The target was a flavodoxin from Bacillota, a member of a family of small, flavin-carrying electron-transfer proteins.

Target sequence: MVEIVYWSGTGNTEAMASVIEKAVKDEGKEVECVCFENTDADSVAAHDVIIMGCPAMGAEVLEETVVQPFFDELKGKLSGKKVGLFGSYGWGTGEWMENWVAAVKEAGAVFIDPAVIVNGAPEDITDCTALGKAAAALA

Starting binder, an 85-residue minibinder: QFPDMKKLFPNFGPEELEELEKYFIRFLELTARILKKYRAGEEVTQEEVEEFLELVEILKGGSADVQMNLRYLERIINRILARQQ

Co-folded model of the target and the binder:
Amino acid sequence: MVEIVYWSGTGNTEAMASVIEKAVKDEGKEVECVCFENTDADSVAAHDVIIMGCPAMGAEVLEETVVQPFFDELKGKLSGKKVGLFGSYGWGTGEWMENWVAAVKEAGAVFIDPAVIVNGAPEDITDCTALGKAAAALA
Amino acid sequence: QFPDMKKLFPNFGPEELEELEKYFIRFLELTARILKKYRAGEEVTQEEVEEFLELVEILKGGSADVQMNLRYLERIINRILARQQ
Repeated sequence: MVEIVYWSGTGNTEAMASVIEKAVKDEGKEVECVCFENTDADSVAAHDVIIMGCPAMGAEVLEETVVQPFFDELKGKLSGKKVGLFGSYGWGTGEWMENWVAAVKEAGAVFIDPAVIVNGAPEDITDCTALGKAAAALA
Repeated sequence: QFPDMKKLFPNFGPEELEELEKYFIRFLELTARILKKYRAGEEVTQEEVEEFLELVEILKGGSADVQMNLRYLERIINRILARQQ
């Protein structure tokens, strides 16, 4: 089973999560898609294949009130897990995602390359679909 | 690299965008400063709160991404103020 967990401010990251979830289902694998606010680090860490989503906030950081504290707790539980990352941005260069990828790898996860980022709404769903397929193959 | 101001403020002309860019830069700087304080358990000043309120008014015509980030900074400020009590 693939675990998708996300936070979304404008709905763009939520739309990405929905595309990824559909792609996992289309590959015949079980998937759970939940907001960070509706789960906890132990529940997420119970899965072998995890996909996390968060938009770039402010000056290209993770969302600081929910996602960053969740990830701080989760990262000690990621060794050996297969982890994918996604998110949307309104401005910047993708620095938040580069830093997040580095942190996931440092935690000992097997990173599902590449991270998927979209400027604004995910009109082209190719990369999100590919991430879902890659995650399903590892599940 | 710096944002395409037309995407962030789509209903504004070139002269308006030039002025809005200055305030958007100030908003990004304020956001970075307040987030650092939030992580460090530090307080916000009255001047920072007043600057935020001014920026909300000036930038309220922006895109959904701009509005989401203004509301986000408001939430962070309110969390800091709540723990100062």

The site consisted mostly of target loops: one bearing Gly9 and Thr10, a partly acidic stretch from Met57 to Thr65, and one around Trp91. The binder faced it with helices 1 and 3 and an N-terminal loop.

Every structure and outcome here was computed, and no affinity was measured. Each mutant carried replacements in the binder and was compared with the incumbent, the best design up to that point.

## Mutant 1: Phe24 to Tyr

Phe24, in helix 1, packed against the target's Trp91. Its replacement by Tyr was predicted to destabilize the complex, and no reliable pose emerged. The added hydroxyl may have been hard to accommodate among the nonpolar side chains around the indole.

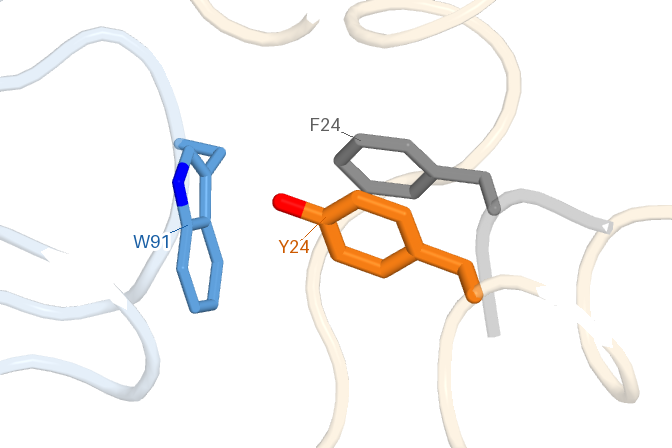
Phe24 to Tyr beside Trp91, with the old side chain gray, the new one orange and target residues blue. Only one of the repeated predictions is pictured each time, with dashes for its possible hydrogen bonds; a bond that most other predictions lack is treated as absent in the text.

## Mutant 2: Tyr38 to Ile and Tyr72 to Phe

Tyr38, in helix 1, lay against the target's Thr65. Tyr72, in helix 3, touched the target's Met57 and Glu63 and hydrogen-bonded to the backbone of its Glu64. The pair of replacements was predicted to be deleterious, leaving the binder's placement uncertain. Losing either the ring at 38 or the hydroxyl at 72 could have been responsible.

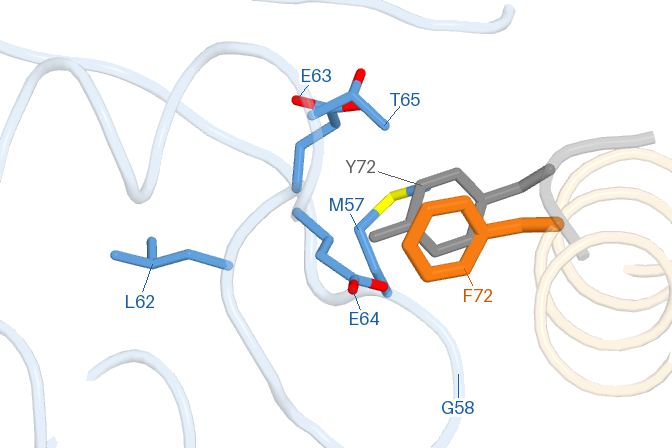
Tyr72 to Phe, with target residues Met57, Glu63 and Glu64.

## Mutant 3: Met68 to Phe

Met68, in helix 3, rested on the target's Gly9, Thr10 and Met57. Phe was predicted to be neutral. The ring kept these contacts and reached the target's Trp7. Elsewhere, binder Gln1 met target Thr93 and binder Tyr72 hydrogen-bonded to target Glu63, while binder Asp65 left target Gly90. The added contacts brought no net benefit, and Met stayed.

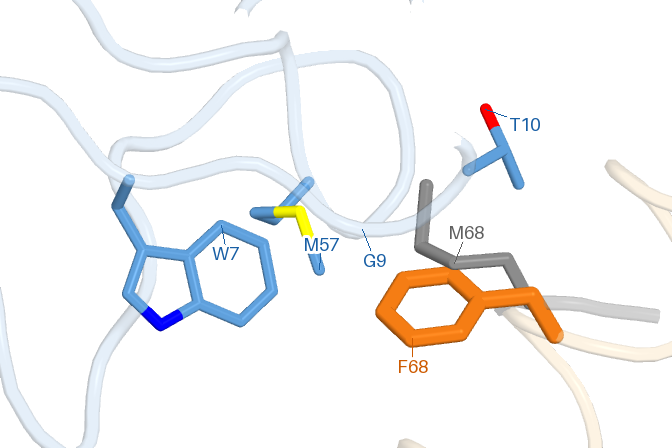
Met68 to Phe, with target residues Trp7, Gly9, Thr10 and Met57.

## Mutant 4: Met68 to Asp

The same methionine, lying over the target's Gly9, Thr10 and Met57, became a short acid. Predicted stability was essentially unchanged. Asp68 kept the first two contacts but lost Met57, and binder Thr31 settled against target Gly58. Since both Phe and Asp were tolerated, this position seemed undemanding. Met was retained.

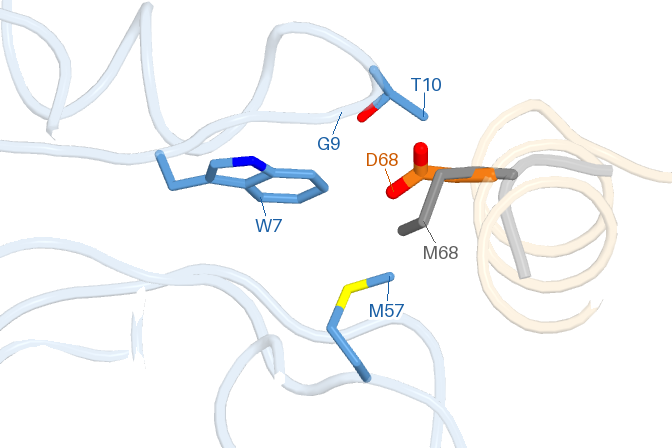
Met68 to Asp, with target residues Gly9, Thr10 and Met57.

## Mutant 5: Lys7 to Glu and Asp65 to Glu

Lys7, in the binder's loop, only grazed the target's Asn119, while Asp65, in helix 3, touched its Gly90. Together the replacements were predicted to be beneficial, and this mutant became the incumbent.

Glu7 remained peripheral. Glu65 kept Gly90, reached the target's Trp91 and hydrogen-bonded to its Thr10, and binder Leu28 gained target Gly58. The longer acid's reach might have helped, but this mutant could not separate the two effects.

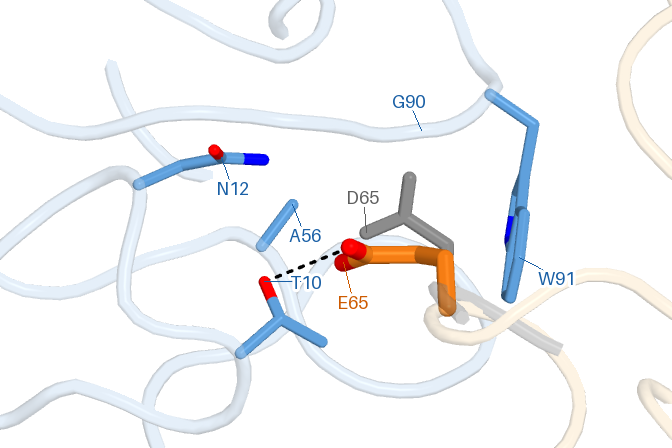
Asp65 to Glu, with target residues Thr10, Gly90 and Trp91.

## Mutant 6: Arg39 to Tyr and Glu65 to Leu

Arg39, in helix 1, packed on the target's Glu64 and formed a salt bridge with it. Glu65 contacted the target's Thr10, Gly90 and Trp91. Replacing both was predicted to be strongly deleterious, with no dependable pose. Two charged groups with polar partners had gone at once, and either loss might have mattered.

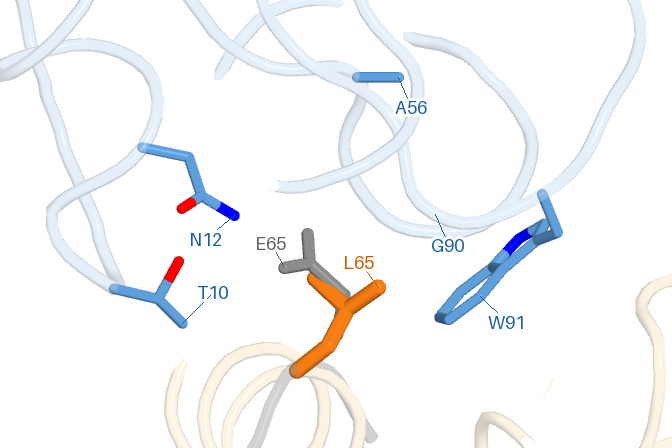
Glu65 to Leu, with target residues Thr10, Gly90 and Trp91.

## Mutant 7: Glu65 to Asp

Glu65, hydrogen-bonded to the target's Thr10 and touching its Gly90 and Trp91, reverted to Asp while Glu7 remained. The replacement was predicted to be neutral, so Glu65 stayed. Asp kept both packing contacts without the hydrogen bond. That bond therefore seemed dispensable, and Glu7 may have contributed to the earlier gain despite its scant contact.

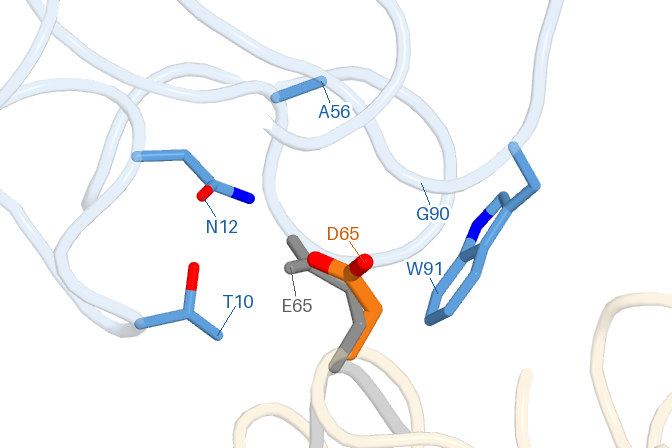
Glu65 to Asp, with target residues Thr10, Gly90 and Trp91.

## Mutant 8: Leu35 to Ile

Leu35, in helix 1, packed against the target's Glu64. Ile was predicted to stabilize the complex and was carried forward. It kept that contact, and binder Tyr38 now also reached Glu64, although binder Glu65 lost target Trp91. The different branching may have let helix 1 fit more closely around the glutamate.

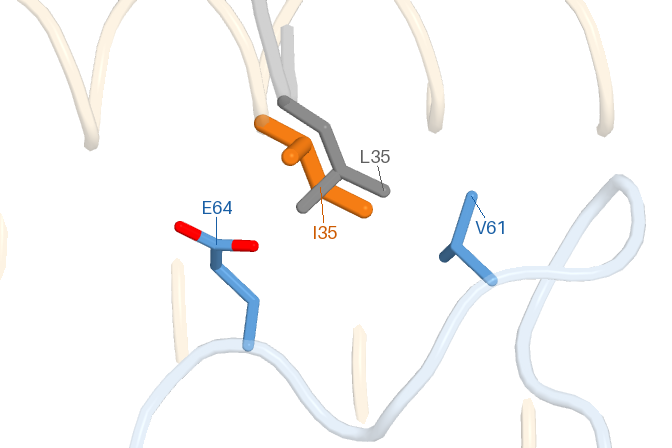
Leu35 to Ile, with target residues Val61 and Glu64.

## Mutant 9: Arg79 to His

Arg79, in helix 3, lay against the target's Thr65. A large destabilization was predicted for His, which scarcely reached the threonine. Arginine's length probably mattered, and its positive charge may also have suited this acidic region.

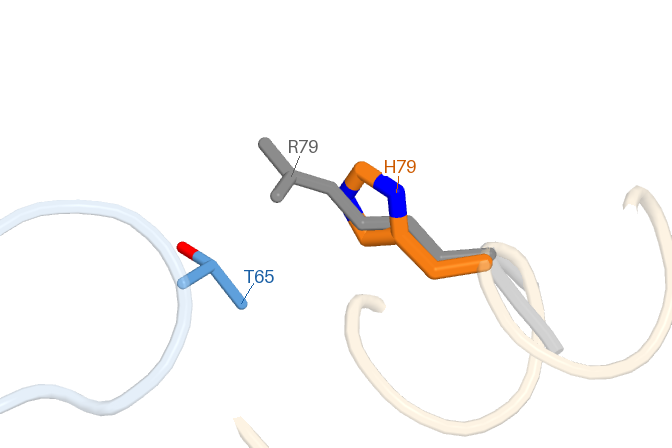
Arg79 to His, beside target residue Thr65.

## Mutant 10: Tyr72 to Met

Tyr72 still packed on the target's Met57 and Glu63 and bonded to its Glu64 backbone. Met was predicted to be highly deleterious, and the pose became unreliable. A flexible thioether offered neither a flat ring nor a hydrogen-bond donor, which plausibly explained the loss.

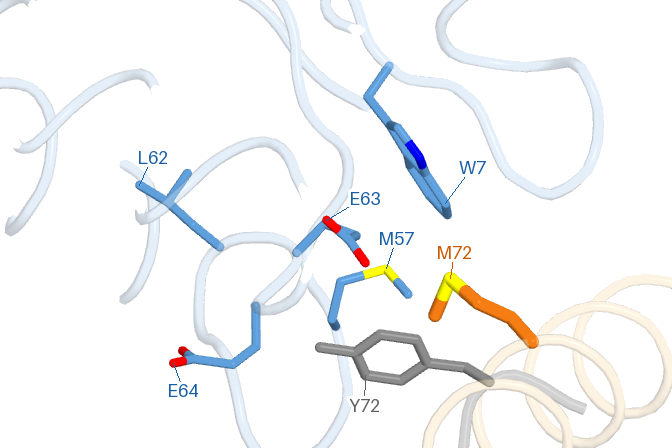
Tyr72 to Met, overlaid on the earlier pose, with target residues Met57, Glu63 and Glu64.

## Mutant 11: Glu65 to Asn

In the current incumbent, Glu65 touched the target's Gly90 and hydrogen-bonded to its Asn12. Asn was predicted to destabilize the complex severely. Only the Gly90 contact survived. Because the similarly sized Asp had been tolerated without a hydrogen bond, albeit before Ile35 was introduced, the missing negative charge was the likelier cause.

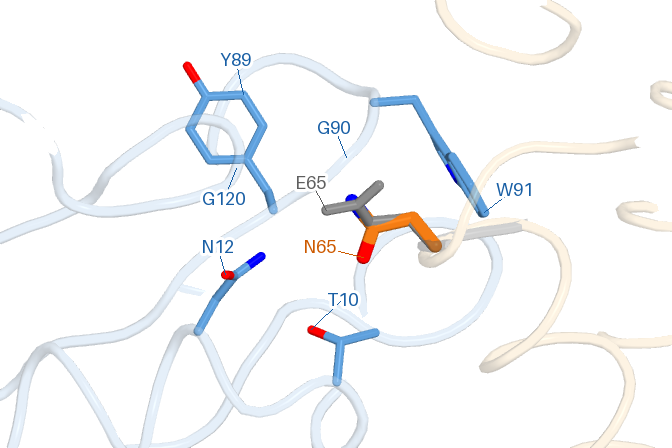
Glu65 to Asn, with target residues Thr10, Asn12 and Gly90.

## Mutant 12: Val66 to Tyr and Asn69 to Glu

In helix 3, Val66 merely brushed the target's Trp91, whereas Asn69 packed on it and hydrogen-bonded to the backbone of target Gly58. The combination was predicted to be very deleterious and yielded no trustworthy pose. Glu could not donate a hydrogen bond as the amide could, and Tyr may have crowded the indole, but neither was tested alone.

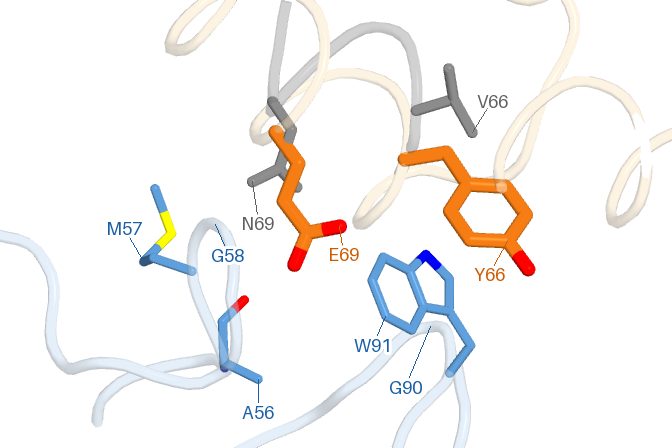
Val66 to Tyr and Asn69 to Glu, with target residues Gly58 and Trp91.

## Mutant 13: Thr31 to Leu

Thr31, in helix 1, made only glancing contact with the target's Gly58. With Leu, the complex was predicted to be far less stable, and no firm placement was found. A larger, nonpolar side chain may have fitted poorly against the loop's exposed backbone.

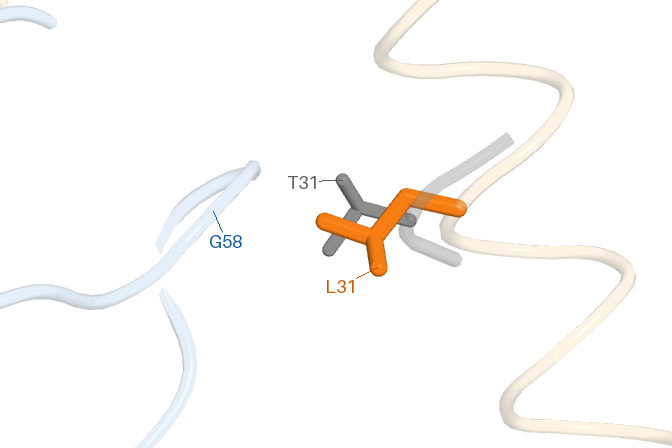
Thr31 to Leu, overlaid on the earlier pose, beside target residue Gly58.

## Mutant 14: Arg39 to Gln

Arg39, the salt-bridge partner of the target's Glu64, was now replaced alone. Gln was predicted to be strongly deleterious, again without a reliable pose. Polarity evidently did not substitute for arginine's charge and reach, consistent with the double mutant containing Tyr39.

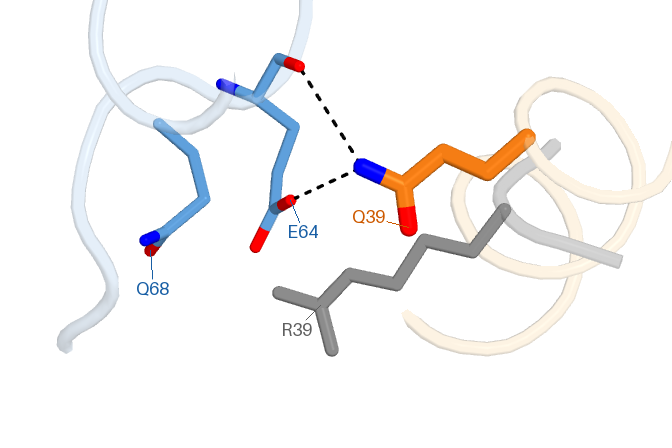
Arg39 to Gln, with target residues Glu64 and Gln68.

## Mutant 15: Tyr72 to Ile

Tyr72, spanning the target's Met57, Glu63 and Glu64, gave way to a branched aliphatic residue. This was predicted to destabilize the complex greatly, and the pose was left in doubt. As with Met, hydrophobicity alone seemed insufficient.

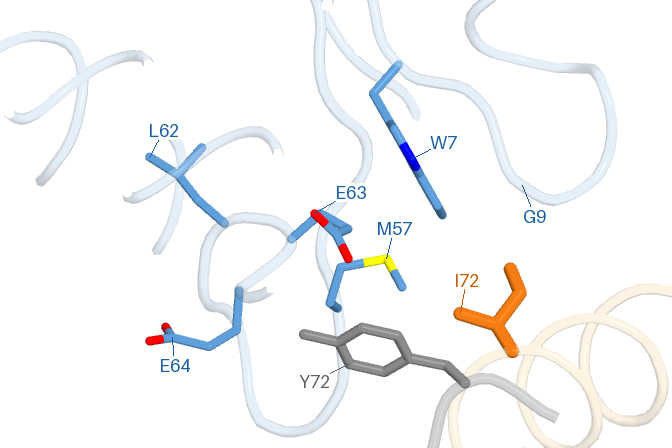
Tyr72 to Ile, overlaid on the earlier pose, with target residues Met57, Glu63 and Glu64.

## Mutant 16: Phe24 to Ile and Tyr38 to Val

Phe24 packed on the target's Trp91, and Tyr38 on its Glu64 and Thr65. Exchanging both rings for smaller residues was predicted to be highly deleterious, and no convincing pose resulted. Packing was probably lost at both ends of the site, though the blame could not be apportioned.

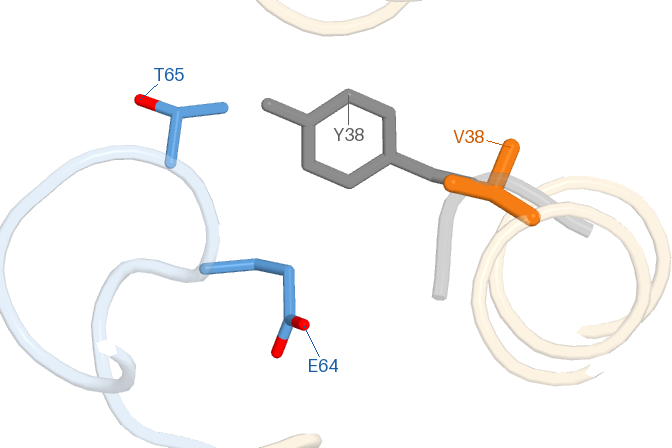
Tyr38 to Val, overlaid on the earlier pose, with target residues Glu64 and Thr65.

## Mutant 17: Tyr72 to Trp

Tyr72, with its packing on the target's Met57 and Glu63 and its bond to the Glu64 backbone, became a larger aromatic. The replacement was predicted to be strongly beneficial, making this the incumbent.

Trp72 packed on all three residues and hydrogen-bonded to Glu63 instead. Binder Glu65 also shifted from target Gly90 to Trp91. The indole probably succeeded by offering a broader face while retaining a donor, a combination that Phe, Met and Ile lacked.

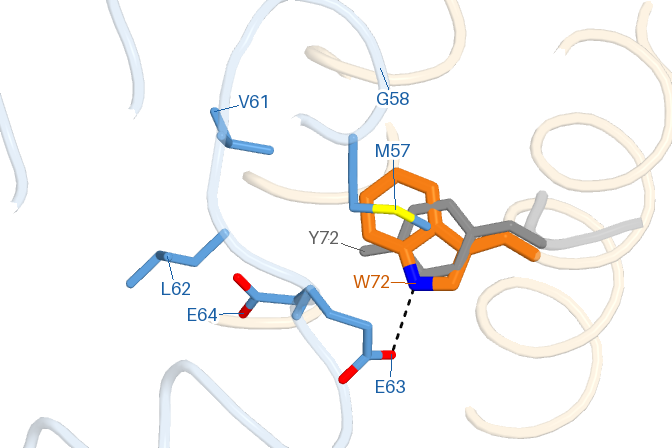
Tyr72 to Trp, with target residues Met57, Glu63 and Glu64.

## Mutant 18: Thr31 to Asp

Thr31 still only skimmed the target's Gly58. Asp was predicted to be neutral and was not kept. It lightly touched the target's Gly58 and Ala59, while binder Glu65 lost target Trp91. Set against Leu, this suggested a preference for small polar residues.

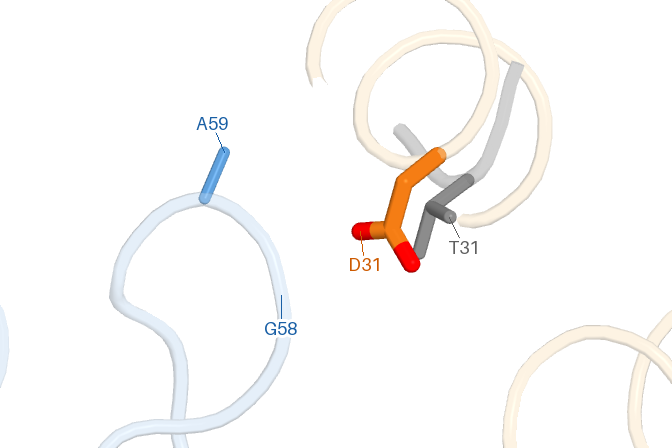
Thr31 to Asp, with target residues Gly58 and Ala59.

## What the target wanted

The best design was mutant 17, carrying Lys7 to Glu, Leu35 to Ile, Asp65 to Glu and Tyr72 to Trp. Its interface was modelled with confidence and predicted to be far more favorable than the starting one.

Final sequence: QFPDMKELFPNFGPEELEELEKYFIRFLELTARIIKKYRAGEEVTQEEVEEFLELVEILKGGSAEVQMNLRWLERIINRILARQQ

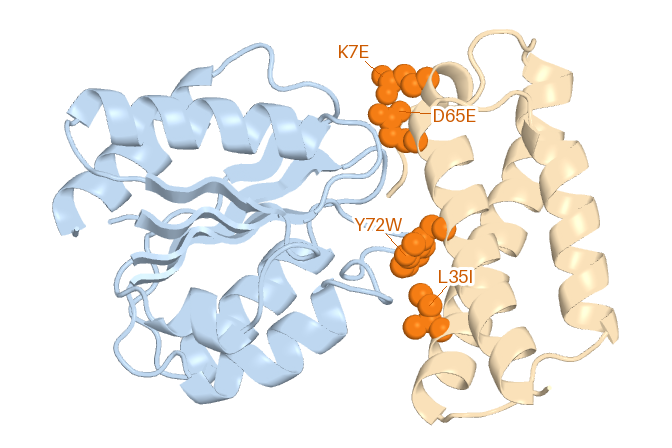
The final complex, with the target pale blue, the binder pale orange and side chains differing from the start as orange spheres.

Along the target's stretch from Met57 to Thr65, the predictions favored a broad aromatic with a hydrogen-bond donor at binder position 72, best supplied by Trp. They also favored Arg39 and Ile35 against target Glu64, and the long Arg79 against target Thr65. Around target Trp91, the preferred design kept a nonpolar cluster of Pro3, Leu8, Phe24 and Leu28, with an acid at binder position 65 nearby. Binder Tyr38 and Asn69 appeared worth keeping, although they were replaced only in pairs, whereas position 68 accepted varied chemistry.

The predictions argued against a hydroxyl on the ring at binder position 24, nonpolar bulk at 31, loss of charge at 39 or 65, a shorter residue such as His at 79, and aliphatic side chains at 72.